# Editing a minibinder against a bacterial dehydratase

The target is a bacterial dehydratase: MSARISYDEVSVGQQIAEEVVTLRRVDLLRYCGACSDFTGTHWNERIAKSVGLPNVISHGTLNIAVATRIVSDWLGDPAAVLGYDVTRFSHPVVVPDDDEGGHMIVRAVVEDKADDRRAVIRLTAKTPDGKQVMGGARVSVQLA

The starting design is a 63-residue minibinder: GYYRELSREEIEELARRFYAKNKEEINRLFPGLSDEEKEALLAEIFEEGEREYGRYPKMYFNR

Computed backbone of the complex, before any changes:
């Protein structure tokens, strides 16, 4: 039986999570397979550099997927995630092929509470040097 | 949705196609493996990706 977060126990402005996400080169290749997006900038260092990137970068959709998983983990019930939205992918997460990989710091805050015991979780993601990874990122959730 | 759940057989086909289309680059990344070993490695990587991401439905923000 999954734990559920009660609507009455959640407050607007509450930070529900802050997590450093580490992505390694193999994680990007795993995601290429899962989403069928094999654009070379996500797995081929030579191609990424040829188009002016410092190295391979994660997919924007991977960044929002991992950030959303943080919310579903907090809820204890993946079915409680109703949807997500993102306005833009701003700065890429650069992922060198080494043991350190690339990182983004993900913060999740309750932005709004709504009818039918729902809430909107705002996601922010930044590189360690403070660059915004995505803009307007939100997850709609069903609370108990 | 964007993510789809693939059978093992579909994953193996994806690995074969990806290797066939990108042989030169993959050979540089994994020297010393046979064609079959490279295909198997890619299939395992893609199966891991399917387990991690393939079960997520396409999600739209609802109000």

The binder lays two helices against a largely helical site. Helix 1 meets a nonpolar patch formed by target L29, G33, F38 and W43. Helix 2 shares that patch, passes the positively charged target residues R30 and R69, and reaches a strand at target Y84.

All structures here are computed models, and the binding outcomes drawn from them are predictions, not measurements. Each step edits the incumbent, the best design so far, and is compared with it.

## 1. What happens with Y53V?

Y53V is inferior by the score, so the starting design stays. In helix 2, the binder's tyrosine rests against target Y31, A34 and L62. With valine there, the binder cannot be placed reliably. Valine is short and branches close to the backbone, so it may both fall short of those residues and suit the helix less well.

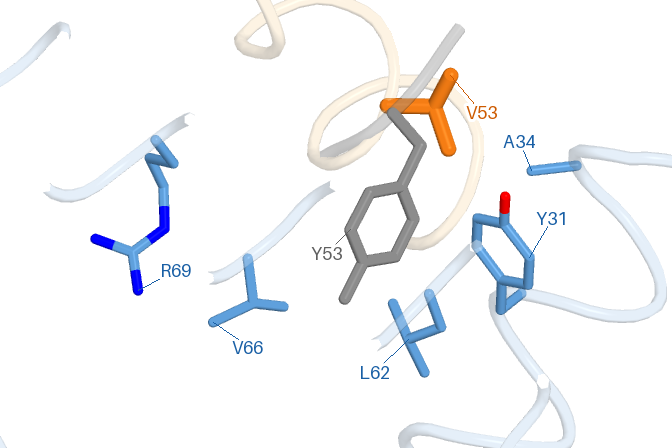
Y53V beside target Y31, A34, L62, V66 and R69, with the old side chain gray, the new one orange and target residues blue. Each close-up shows one of several predicted models, with close polar atoms joined by dashes; the discussion ignores those that don't recur across predictions.

## 2. How does F61Y fare?

By the score, F61Y is inferior, and it is dropped. Binder F61, near the end of helix 2, has no consistent partner on the target, yet adding a hydroxyl leaves the binder's placement uncertain. The contacts do not explain why.

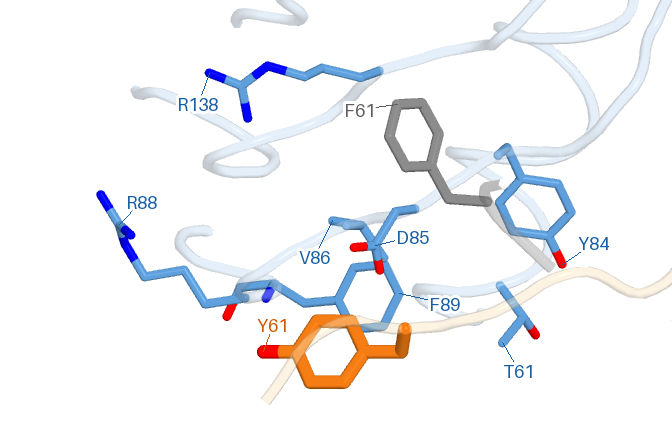
F61Y laid onto the earlier design's pose, near target residues including T61, Y84, V86 and F89.

## 3. What do L42F and F46Y do together?

The pair is inferior by the score, and neither edit is kept. Both sit in helix 2, where L42 makes no stable target contact and F46 lies against target G33 and F38. The variant has no dependable pose. A hydroxyl may be unwelcome on that nonpolar patch, or the ring at position 42 may crowd its neighbors; the effects cannot be separated.

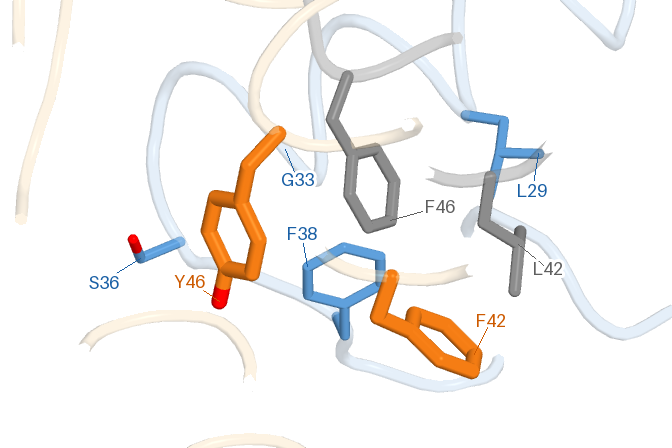
L42F and F46Y with target L29, G33, S36 and F38.

## 4. Where do I45L and F61L leave the design?

Together, I45L and F61L are about level with the incumbent by the score, so it stays. In helix 2, I45 touches target V26, L29 and R30, whereas leucine keeps only R30. Binder position 61 has no lasting target contact either way.

The binder also shifts. Its F30 meets target L29, and its Y56 trades packing against target R69 for a hydrogen bond to target S72. These gains and losses may roughly cancel.

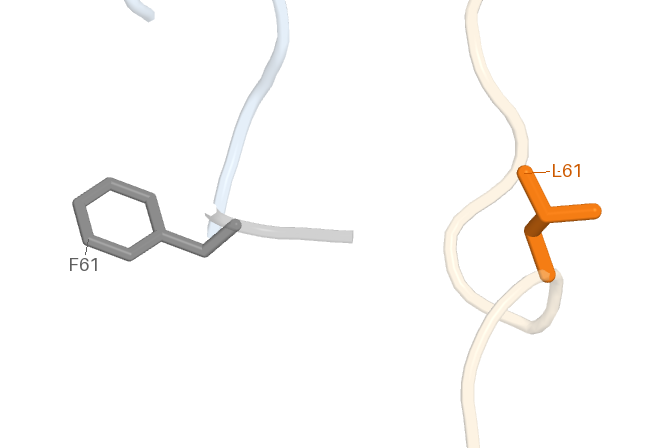
F61L with the old binder laid onto the new pose and no target residue near enough to draw.

## 5. What comes of F46L?

F46L proves inferior by the score and is set aside. The binder's phenylalanine covers target G33 and F38, while the leucine variant finds no convincing placement. Glycine leaves room for a flat ring to approach the target's helix, and leucine, though also hydrophobic, probably fills that space less well.

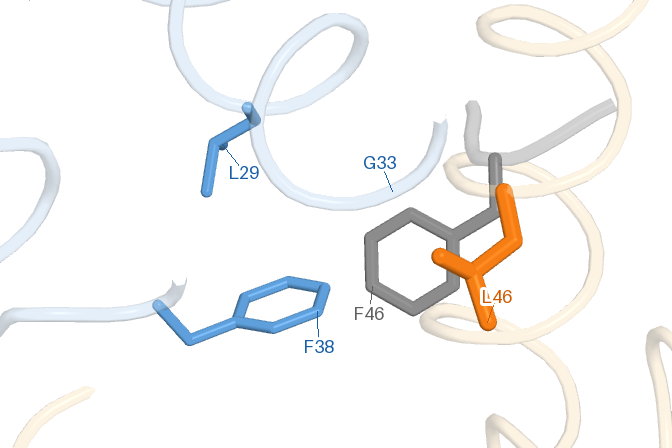
F46L next to target L29, G33 and F38.

## 6. How does the design respond to E52R and R55F?

With E52R and R55F, the design is far superior by the score and becomes the incumbent. Both edits lie in helix 2. Binder E52 forms a salt bridge with target R69; the arginine instead lies along target R30, despite their like charges. Position 55 has no steady target partner before or after.

The pose moves, and binder Y53 loses target A34. In return, binder Y56 gains a backbone hydrogen bond to target Y84, binder P57 meets target C35, and binder F61 meets target T61. Better seating of the end of helix 2 plausibly explains the gain, though this step cannot credit either edit alone.

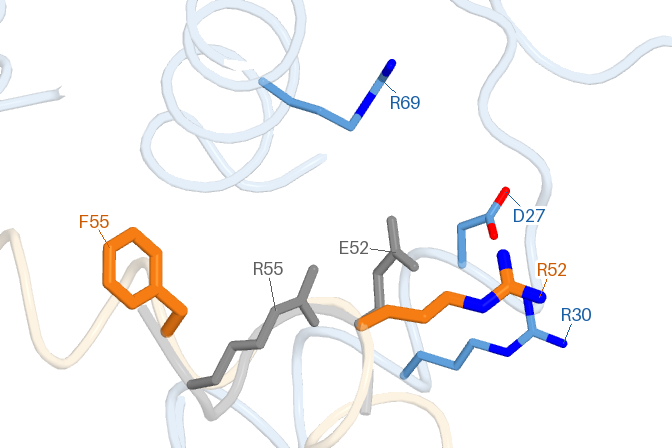
E52R and R55F with target D27, R30 and R69.

## 7. What is the effect of L6K?

L6K is superior by the score and is carried forward. In the loop before helix 1, leucine has no regular contact with the target, whereas lysine hydrogen-bonds to the backbone of target G33. Its long, flexible side chain ends in an amino group suited to a carbonyl oxygen, which likely gives the loop an anchor.

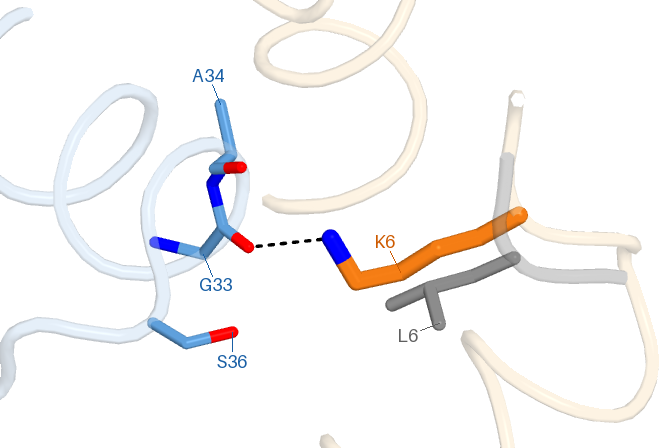
L6K near target G33, A34 and S36.

## 8. How does E50R compare?

E50R comes out far inferior by the score, and the glutamate stays. Either side chain at this helix 2 position only grazes target A34. The losses appear farther along, where binder Y56 gives up its backbone hydrogen bond to target Y84 and binder M59 stops packing against that same residue. Reversing the charge may disturb how the helix sits, but the local contacts do not show how.

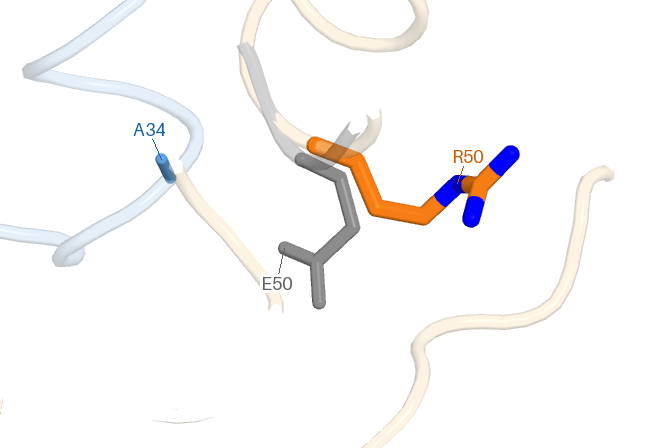
E50R beside target A34.

## 9. What follows from M59F?

The score rates M59F inferior, leaving the incumbent in place. Late in helix 2, methionine and phenylalanine both lean on target Y84. However, binder Y56 loses its backbone hydrogen bond to that residue, and binder R28 parts from target R46. A rigid ring may fit less easily than flexible methionine, keeping its own contact while displacing others.

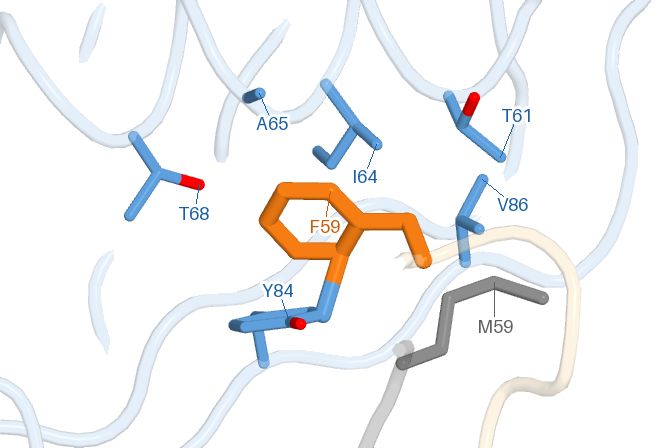
M59F among target T61, I64, A65, T68, Y84 and V86.

## 10. What about I45L with M59A?

This combination is inferior by the score and is not kept. Binder L45 holds target L29 and R30 but lets go of V26, while A59 lacks methionine's contact with target Y84. Binder Y53 also slips away from target R30.

Since I45L is part of a level result in step 4, suspicion falls on the shortened side chain at 59. That earlier step has a different incumbent and partner edit, however, so the cause remains open.

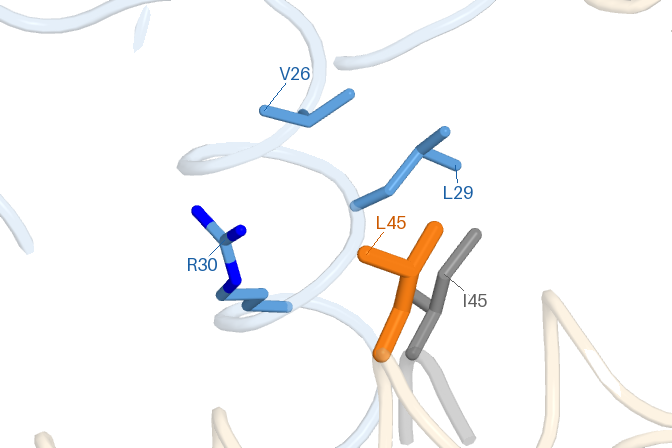
I45L with target V26, L29 and R30.

## 11. How does Y53Q turn out?

Y53Q is far inferior by the score, so tyrosine remains. In the incumbent, binder Y53 nestles against target R30, Y31 and L62; with glutamine, no trustworthy pose emerges. Glutamine is generally comfortable in helices, so this result and Y53V together suggest that what matters is the broad aromatic surface both replacements lack.

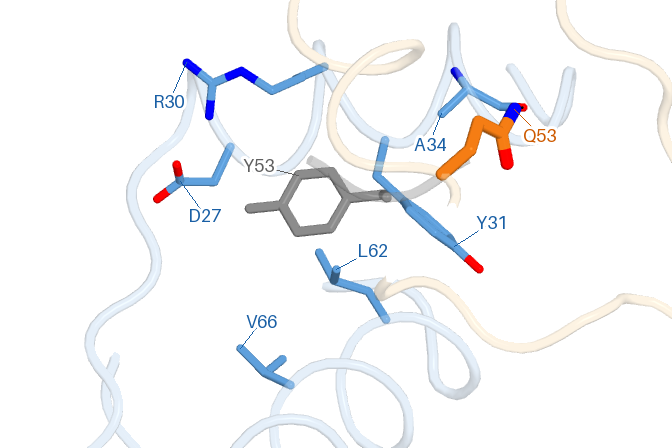
Y53Q amid target D27, R30, Y31, A34, L62 and V66.

## 12. What does E48R do?

By the score, E48R is far inferior, and it is discarded. The helix 2 glutamate lies against target R30, whose charge complements its own. Arginine keeps the contact but brings like charges together. Binder R52 also loses its packing against target R30, as does binder R28 against target R46. With R52 already nearby, another positive charge is probably more than this spot tolerates.

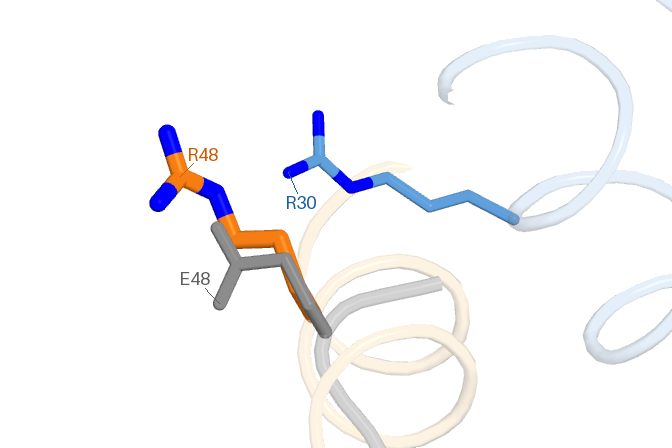
E48R beside target R30.

## 13. Where does L42A land?

L42A lands as inferior by the score, and leucine is retained. Binder L42 only brushes target L29, and alanine has no persistent target contact. The packing between binder R28 and target R46 disappears too. So light a direct contact explains little; leucine may also help hold the binder's own helices in position.

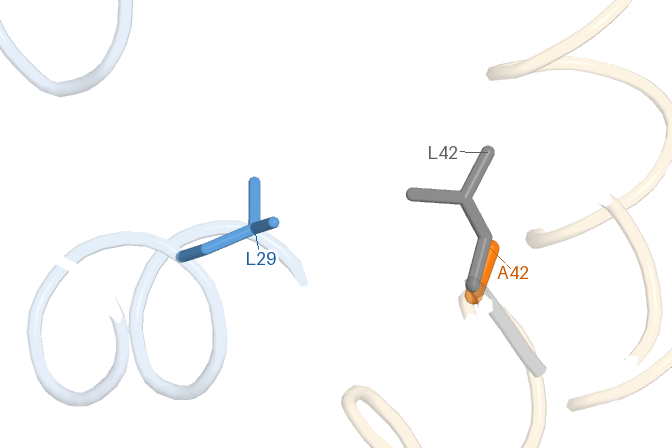
L42A near target L29.

## 14. What is the result of P57L?

P57L is far superior by the score and joins the incumbent. Proline at this helix 2 position scarcely reaches target Y84, whereas leucine settles against target Y31, A34 and C35. Nearby, binder F55 now meets target P78, and binder Y56 gains a hydrogen bond to target S72.

Leucine appears to fill a hydrophobic hollow that proline leaves mostly vacant. It also supplies the backbone NH that proline lacks, which may steady the helix and help position its neighbors.

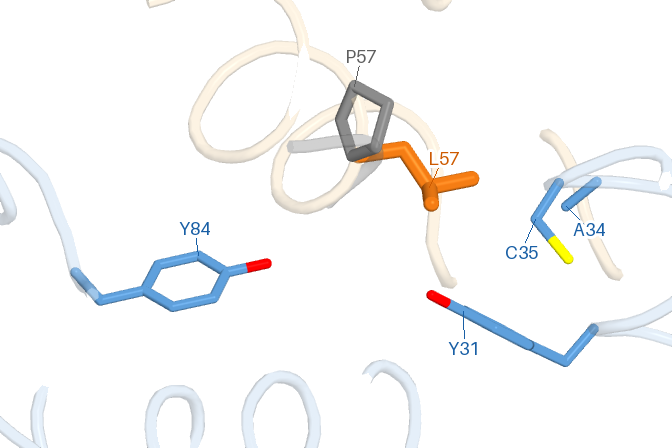
P57L with target Y31, A34, C35 and Y84.

## 15. What happens when R52E restores the glutamate?

R52E roughly ties by the score, so the incumbent keeps arginine. Binder R52 forms a salt bridge with target D27 while lying against the like-charged target R30. Glutamate bridges to target R69 instead but sits near the like-charged target D27, and binder E48 gains a salt bridge with target R30.

Each charge thus finds both attraction and repulsion, which may explain the tie. It also hints that R55F matters in step 6, although the design has changed since then.

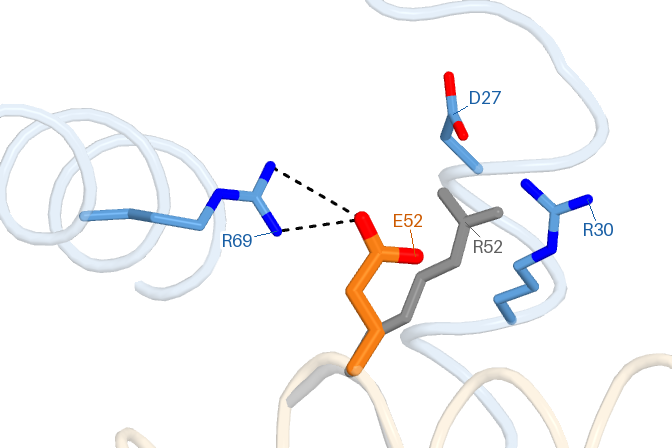
R52E among target D27, R30 and R69.

## 16. How does F18Y perform?

The F18Y variant is inferior by the score, and the incumbent stands. Either ring, projecting from helix 1, contacts target L29, F38 and W43, but with tyrosine the binder's own L29 loses touch with target W43. The hydroxyl may be awkward to bury in this nonpolar cluster and may nudge the surrounding packing apart.

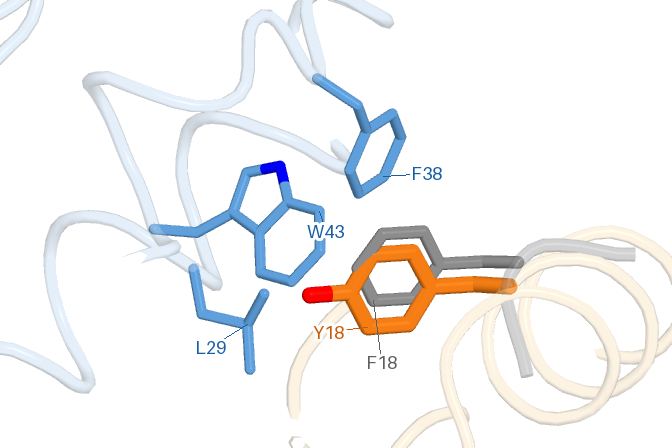
F18Y against target L29, F38 and W43.

## The overall best design

The best design carries L6K, E52R, R55F and P57L. It is far superior to the start by the score, and its interface is predicted with confidence.

Its sequence is: GYYREKSREEIEELARRFYAKNKEEINRLFPGLSDEEKEALLAEIFEEGERRYGFYLKMYFNR

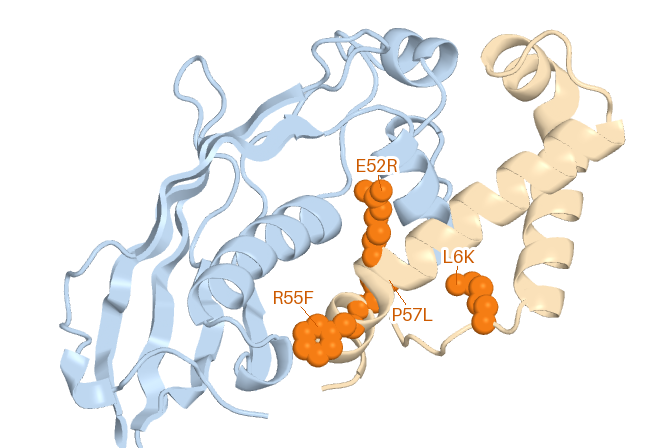
The whole final complex, with the target pale blue, the binder pale orange and side chains that differ from the start as orange spheres.

## What does this target want from a binder?

The predictions favor nonpolar cover for the patch around target L29, G33, F38 and W43, supplied by binder L14, F18, I45 and F46. Phenylalanine is the preferred residue among those tried at 18 and 46. Beside target Y31, they favor a large aromatic side chain at binder position 53 and leucine over proline at 57.

The end of helix 2 extends the modeled interface. Binder F55 meets target P78, while binder Y56, the flexible M59 and Y60 gather around target Y84. Polar anchors complete the fit: binder Y56 hydrogen-bonds to target S72 and Y84, and binder K6 reaches the backbone of target G33 and A34. Binder position 52 accepts either charge.

The predictions disfavor arginine in place of binder E48 or E50, smaller side chains at 42, 46 or 53, tyrosine at 18 or 61, and phenylalanine at 59. Positions with little direct contact deserve care as well, since edits at 42 and 50 cost modeled contacts elsewhere in the interface.